Researcher: The target is Trigger factor C-terminal domain-containing protein: MNDNQHTQVNIQATMITKAQLSSVGINLPDDQAQALIQHVEDTVNERISEEIVDSLDDAQLAELVALQGDDVPAEQVEAWIRERVPEYDEIIEDNVTIVLGELVENSEAIQQQ

The starting nanobody, numbered sequentially along its chain, is: QVQLVESGGGLVQAGGSLRLSCAASGSISSATIMGWYRQAPGKQRELVAAIIGDGFTNYGDFVKGRFTISRGNAKNTVYLQMNSLSVEDTAVYYCAALLIRALGGNQEYWGQGTQVTVSS

Modeller: Every structure and outcome here is a computed prediction, with nothing measured in a lab.

Researcher: In the binder, is combining Phe56 to Tyr, Ala97 to Gln, Leu98 to Gln and Glu108 to Tyr harmful or helpful?

Modeller: Harmful, by prediction, so the start remains the parent sequence. The binder shifts, and Tyr56, Gln98 and Tyr108 hydrogen-bond to the target's Asp58, Gln68 and Gly69 backbone, respectively. Gln97 finds no steady partner. New hydrogen bonds may not repay the cost of stripping water from polar groups, but no single mutation can be blamed.

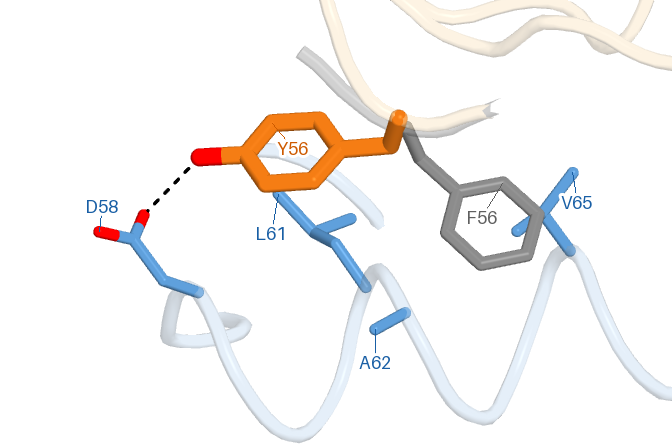
Phe56 to Tyr near target Asp58, Leu61 and Ala62, with the old binder laid onto the new pose, the old side chain gray, the new orange and target residues blue. These views use one predicted model apiece and draw its polar contacts as dashes; the text counts only contacts that most of the models share.

Researcher: Arg101 to Tyr: good idea or bad idea for binding?

Modeller: Bad idea; predicted binding drops sharply. In the binder's CDR3 loop, Arg101 forms a salt bridge with target Asp42 and rests against Asn45. The variant cannot be placed reliably, so its contacts are unknown, but losing the positive charge is a plausible cause.

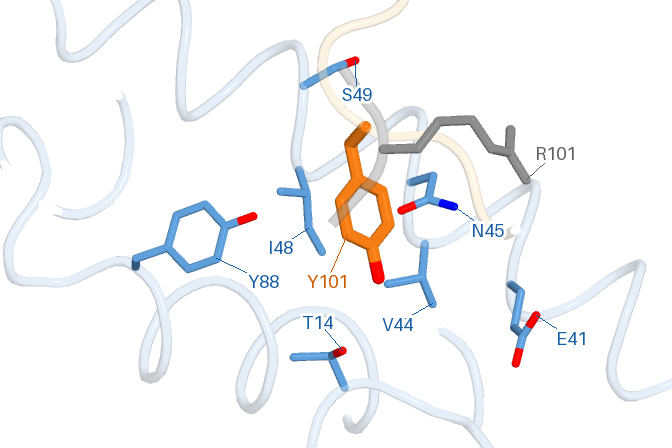
Arg101 to Tyr, laid onto the earlier pose, near target Glu41, Val44 and Asn45.

Researcher: Consider Ser29 to Lys, Arg101 to Lys and Glu108 to Asp. Do they raise, lower or preserve binding?

Modeller: They lower it, as modelled. The binder moves, position 29 leaves target Glu46, and Asp108 has no lasting contact. Lys101 keeps the charge yet only grazes target Asp42. Arginine's reach and broad charged tip may matter, though the other mutations could contribute.

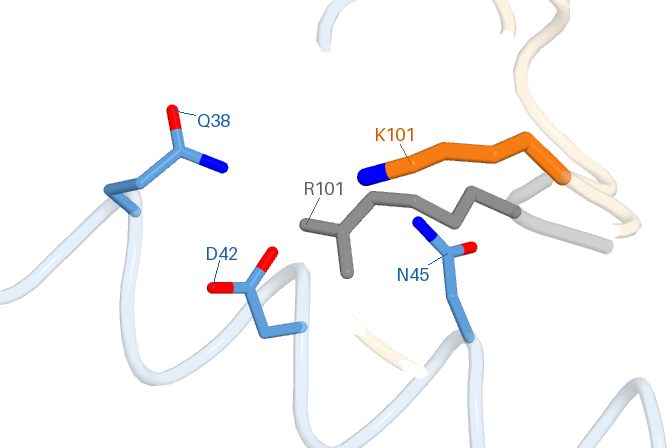
Arg101 to Lys beside target Gln38, Asp42 and Asn45.

Researcher: With Ala31 to Ser, Asn58 to Phe, Leu98 to Phe and Gly104 to Leu, would the binder hold on more firmly?

Modeller: No, less firmly, the prediction says. In a shifted pose, Ser31 hydrogen-bonds to target Ser49, Phe58 lies against target Ala62 and Val65, and Phe98 against target Gln68. Leu104 brushes target Glu41 and Asn45. These added contacts don't explain the decline.

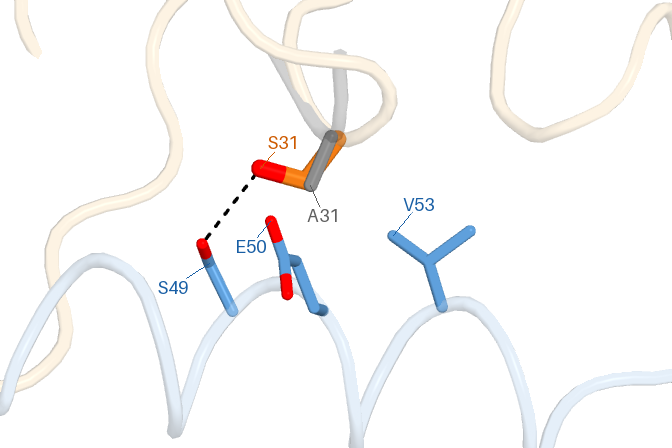
Ala31 to Ser beside target Ser49, Glu50 and Val53.

Researcher: Ala31 to Ser, Asn58 to His and Leu98 to Phe: keep or toss?

Modeller: Keep; predicted binding improves, and this becomes the parent sequence. The pose shifts, and Ser31 again bonds to target Ser49. Where the old side chains made only glancing contact, His58 meets target Ala62 and Val65, and Phe98 covers target Gln68 and Gly69. The previous design differs only in having Phe58 and Leu104, so one or both presumably held it back.

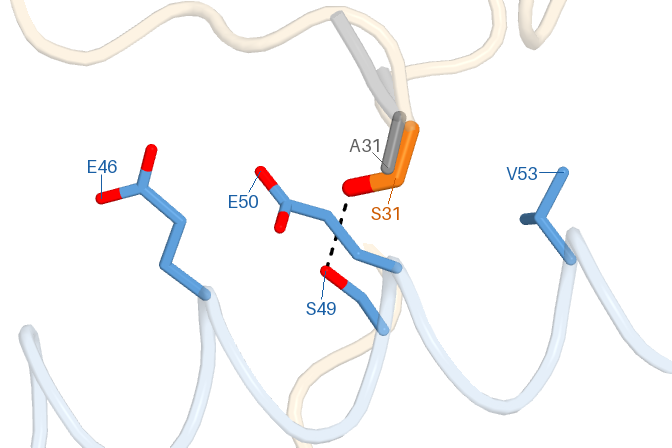
Ala31 to Ser among target Glu46, Ser49, Glu50 and Val53.

Researcher: Explain whether His58 to Gly gains or loses affinity compared with the parent sequence.

Modeller: Neither; computed affinity is about the same, and His58 stays. Glycine gives up the contacts with target Ala62 and Val65, while binder Tyr37 gains a hydrogen bond to the Val65 backbone. Either the histidine contributes little or adjustments elsewhere compensate.

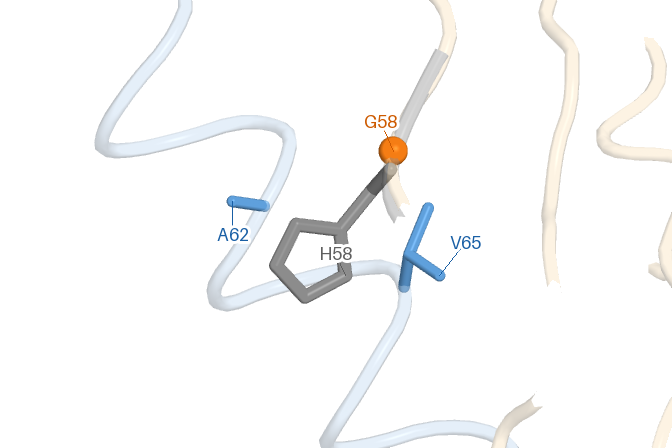
His58 to Gly beside target Ala62 and Val65.

Researcher: Are Ser29 to Glu, Ser31 to Glu and Ile52 to Leu harmful or helpful together?

Modeller: Very harmful, by prediction, and no dependable pose emerges. In the parent sequence, Ser29 touches target Glu46 and Ser31 touches target Glu50, so the new glutamates probably face repulsion. Leucine might also fit target Val53 and Leu61 less well than Ile52 does.

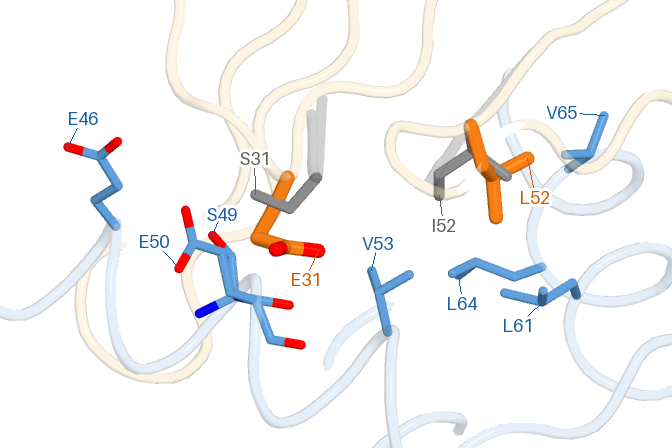
Ser31 to Glu and Ile52 to Leu, laid onto the earlier pose, near target Glu46, Glu50, Val53 and Leu61.

Researcher: Ile33 to Val, Arg101 to His and Gly105 to Trp: good idea or bad?

Modeller: Bad idea; modelled binding falls steeply, and the binder's placement is uncertain. Histidine, short and mostly neutral, is an unlikely substitute in the salt bridge to target Asp42. Valine also trims a side chain touching target Leu64 and Gln68, and tryptophan adds bulk where glycine had no steady contact, so the blame may be shared.

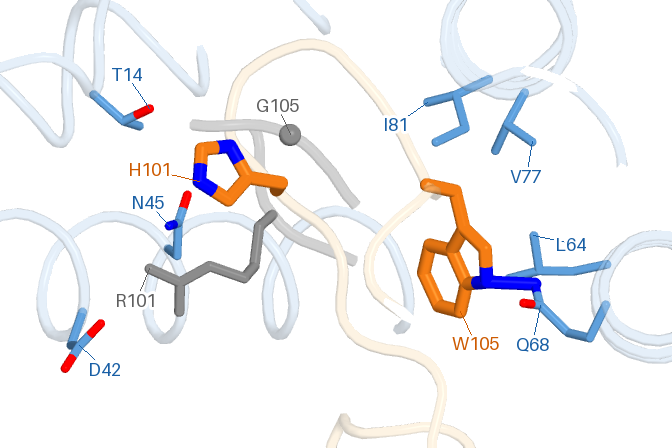
Arg101 to His and Gly105 to Trp with target Thr14, Asp42, Asn45 and Val77.

Researcher: Consider Leu103 to Arg, Asn106 to Ile and Gln107 to Ala. Is binding raised, lowered or preserved?

Modeller: Lowered, in the prediction. Leu103 nestles among target Thr14, Ile16, Glu41 and Val44, its backbone bonded to Asn45. Arg103 lies instead by target Tyr88 and Ile92 as the binder shifts, suggesting the original niche prefers a hydrophobic group. Ile106 gains packing against target Gln68 and Val77 without rescuing the design, and position 107 stays unengaged.

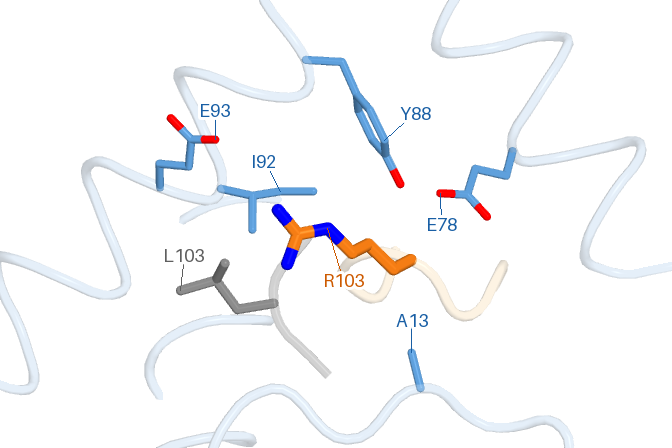
Leu103 to Arg near target Tyr88 and Ile92, with the old binder laid onto the new pose.

Researcher: Would Ser31 to Asn, Gly104 to Tyr and Gln107 to Thr give a firmer hold?

Modeller: No, a far weaker one is predicted. Asn31 lacks serine's hydrogen bond to target Ser49, Tyr104 trades a backbone bond with target Thr14 for contact with Met15, and Thr107 skims target Ala74. Binder Arg101 and Ala102 also lose their bonds to target Asp42 and Asn45. Bulk at 104 may distort the loop, though that mutation is not isolated.

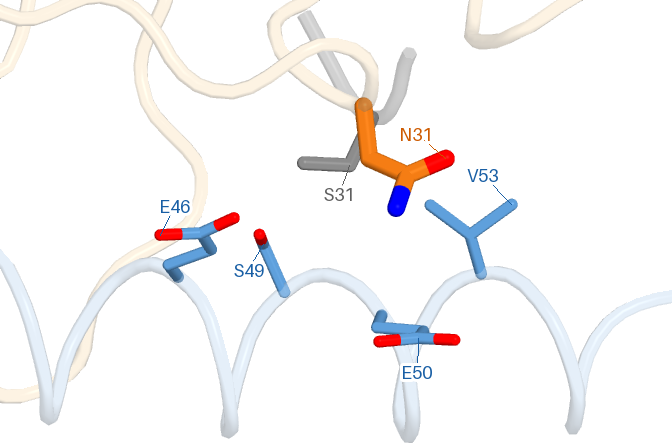
Ser31 to Asn beside target Ser49, Glu50 and Val53.

Researcher: Ile100 to Leu: keep or toss, binding-wise?

Modeller: Keep; computed binding improves, and Leu100 joins the parent sequence. Isoleucine leans on target Ser49, whereas leucine lightly touches target Asn45, Ser49, Leu64, Val77 and Ile81. Branching farther from the backbone may suit this partly hydrophobic space, but such faint contacts don't settle the reason.

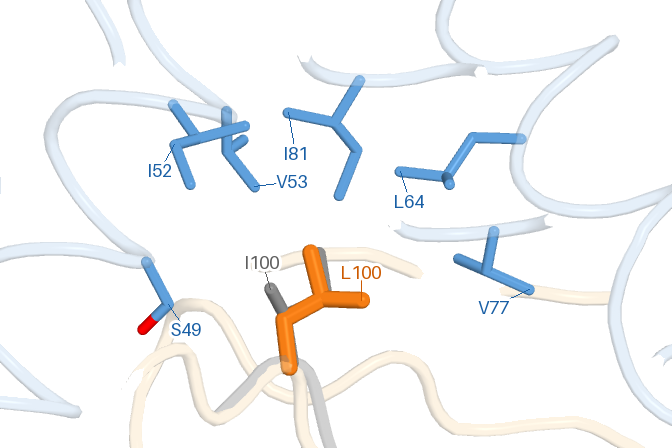
Ile100 to Leu among target Ser49, Leu64, Val77 and Ile81.

Researcher: Does a design with Ala50 to Gly, Phe98 to Trp and Leu100 to Phe gain or lose affinity?

Modeller: It loses a great deal of predicted affinity. Gly50 nearly lets go of target Val65, and Trp98 keeps target Gln68 but loses Gly69. Phe100 reaches target Ile52, Ile81 and Tyr88 and bonds through its backbone to Ser49. The larger rings may strain the fit, but the contacts hardly explain so large a fall.

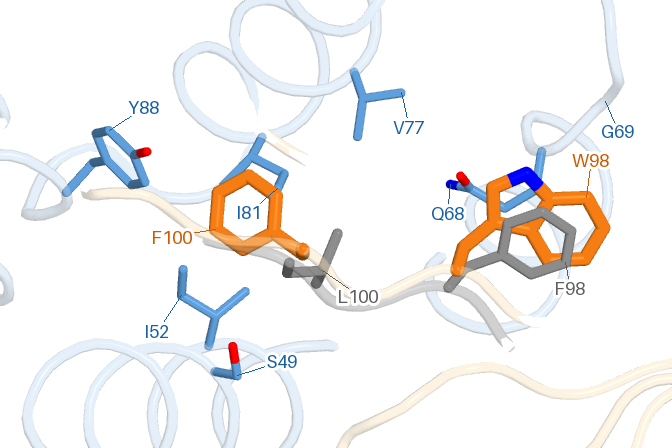
Leu100 to Phe and Phe98 to Trp with target Ile52, Gln68, Ile81 and Tyr88.

Researcher: Is Ser31 to Ala harmful or helpful?

Modeller: Neither, by prediction, so the parent sequence stands. Alanine loses the hydrogen bond to target Ser49 but still sits against Ser49 and Glu50. That suggests small size matters more than the hydroxyl at this CDR1 position.

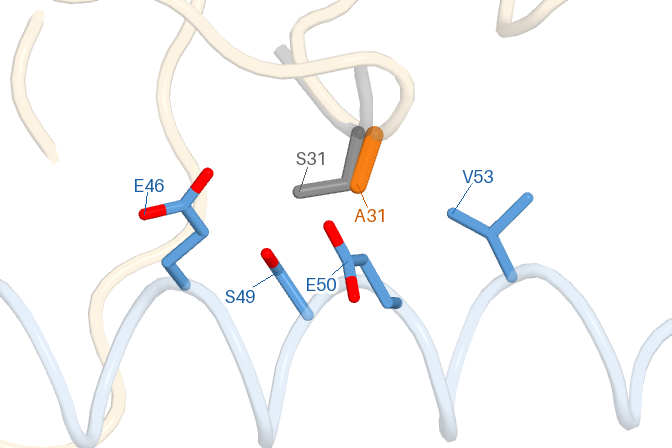
Ser31 to Ala beside target Ser49 and Glu50.

Researcher: Ser30 to Thr, Leu100 to Ile and Leu103 to Asn: good idea or bad idea?

Modeller: Bad idea; expected binding drops greatly. The pose changes, Thr30 loses a faint contact with target Glu50, and Ile100, now against target Leu64, undoes a favorable mutation. Asn103 leaves the niche around target Ile16 and Val44 and loses the backbone bond to Asn45. Like arginine, it may be too polar for that spot.

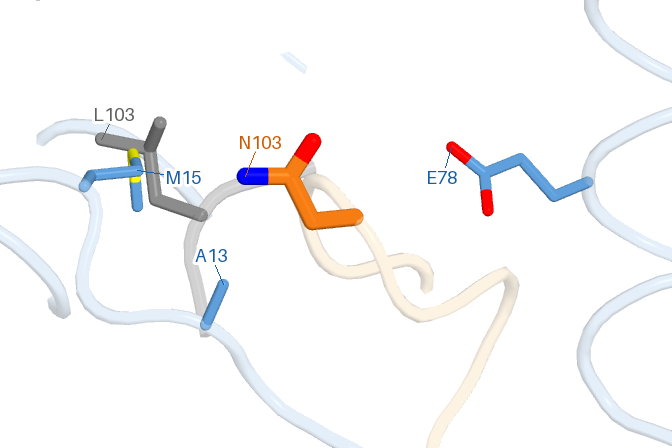
Leu103 to Asn near target Ala13, Met15 and Glu78, with the old binder laid onto the new pose.

Researcher: Consider Phe56 to Val. Does it raise, lower or preserve binding?

Modeller: It lowers modelled binding. This CDR2 residue still meets target Asp58, Leu61 and Ala62, but nearby contacts rearrange, with binder Ala50 losing target Val65 and binder His58 losing target Ala62. A broad ring probably covers this helical surface better than valine can.

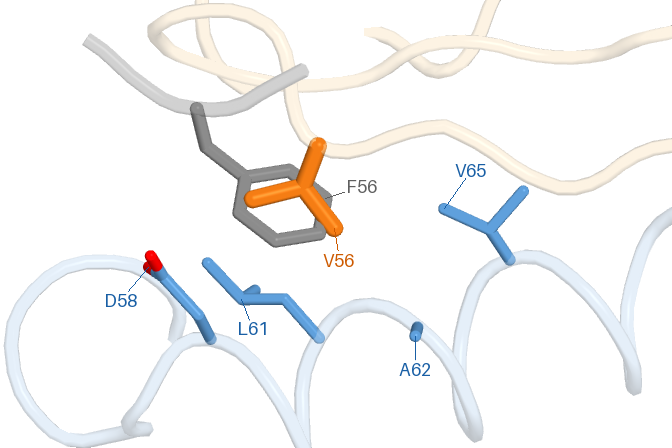
Phe56 to Val against target Asp58, Leu61, Ala62 and Val65.

Researcher: With Ala102 to Val, would the binder grip more firmly?

Modeller: No, less firmly, as computed. The backbone bond to target Asn45 and the contact with Ile92 survive, but the side chain exchanges target Ile48 for Tyr88. The space seems better sized for alanine's methyl group.

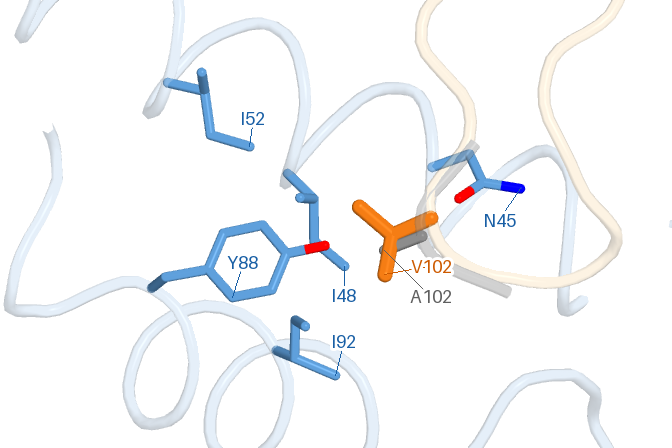
Ala102 to Val among target Asn45, Ile48, Tyr88 and Ile92.

Researcher: Ser31 to Ala, His58 to Glu, Phe98 to Leu and Glu108 to His: keep or toss?

Modeller: Keep; predicted binding improves, and all four enter the parent sequence. Glu108 sits near the like-charged target Asp71, whereas His108 rests against target Asp71 and Gln68 and hydrogen-bonds to the Val72 backbone. Ala31 gives up its bond to target Ser49 but adds Val53, Glu58 retains target Ala62, and Leu98 retains target Gln68. Binder Ile33 and Tyr37 gain hydrogen bonds too. Relief of repulsion is a plausible reason, although His108 never appears alone.

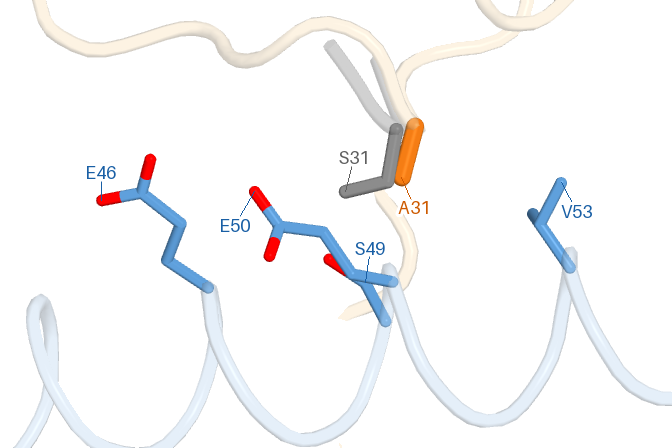
Ser31 to Ala with target Ser49, Glu50 and Val53.

Researcher: Explain whether Leu100 to Ala, Arg101 to Ser and Gly104 to Thr together gain or lose affinity.

Modeller: They lose heavily in the prediction. Ala100 bonds through its backbone to target Ser49 but sheds leucine's light hydrophobic contacts. Ser101 and Thr104 hydrogen-bond to target Asn45, while the salt bridge to Asp42 and the backbone bond to Thr14 disappear. Binder Ala96 and Ala102 lose backbone bonds as well, so the new polar contacts seem a poor exchange.

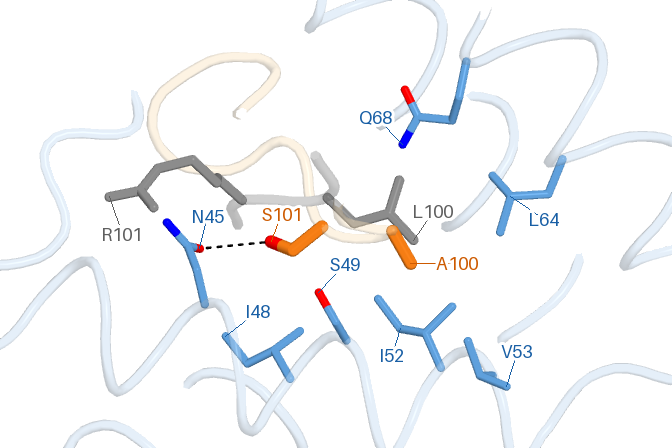
Leu100 to Ala and Arg101 to Ser near target Asn45, Ser49, Ile52 and Leu64.

Researcher: Which design is best overall?

Modeller: The one differing from the start by Asn58 to Glu, Ile100 to Leu and Glu108 to His. It is predicted to bind far better, with a confidently modelled interface: QVQLVESGGGLVQAGGSLRLSCAASGSISSATIMGWYRQAPGKQRELVAAIIGDGFTEYGDFVKGRFTISRGNAKNTVYLQMNSLSVEDTAVYYCAALLLRALGGNQHYWGQGTQVTVSS

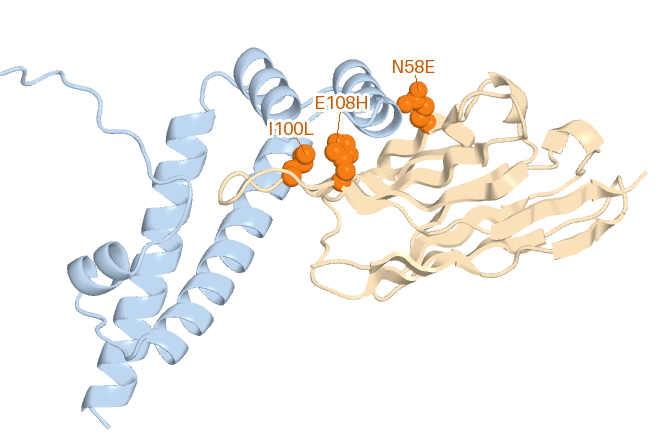
The whole final complex, target pale blue and binder pale orange, with side chains that differ from the start as orange spheres.

Researcher: What does this target want from a binder?

Modeller: The predictions favor a closely fitted CDR3: leucine at 100, arginine at 101 for target Asp42, a small alanine at 102 by target Ile48, and hydrophobic leucine at 103 by target Ile16 and Val44. Keeping Gly104 appears to help the loop's backbone bond to target Thr14 and Asn45.

Elsewhere on the binder, they favor alanine or serine at 31, phenylalanine over valine at 56, and histidine at 108, facing target Asp71. Binder Ile33, Leu47, Ala50 and Ile52 cover the hydrophobic patch of target Val53, Leu61, Leu64 and Val65, while binder Tyr37 hydrogen-bonds to target Gln68. Binder position 58 seems tolerant.

They disfavor replacing Arg101 or enlarging Ala102. On the less certain evidence of combined mutations, they also disfavor polar residues at 103, bulk at 104, and acidic side chains facing the target's Glu46, Glu50 or Asp71.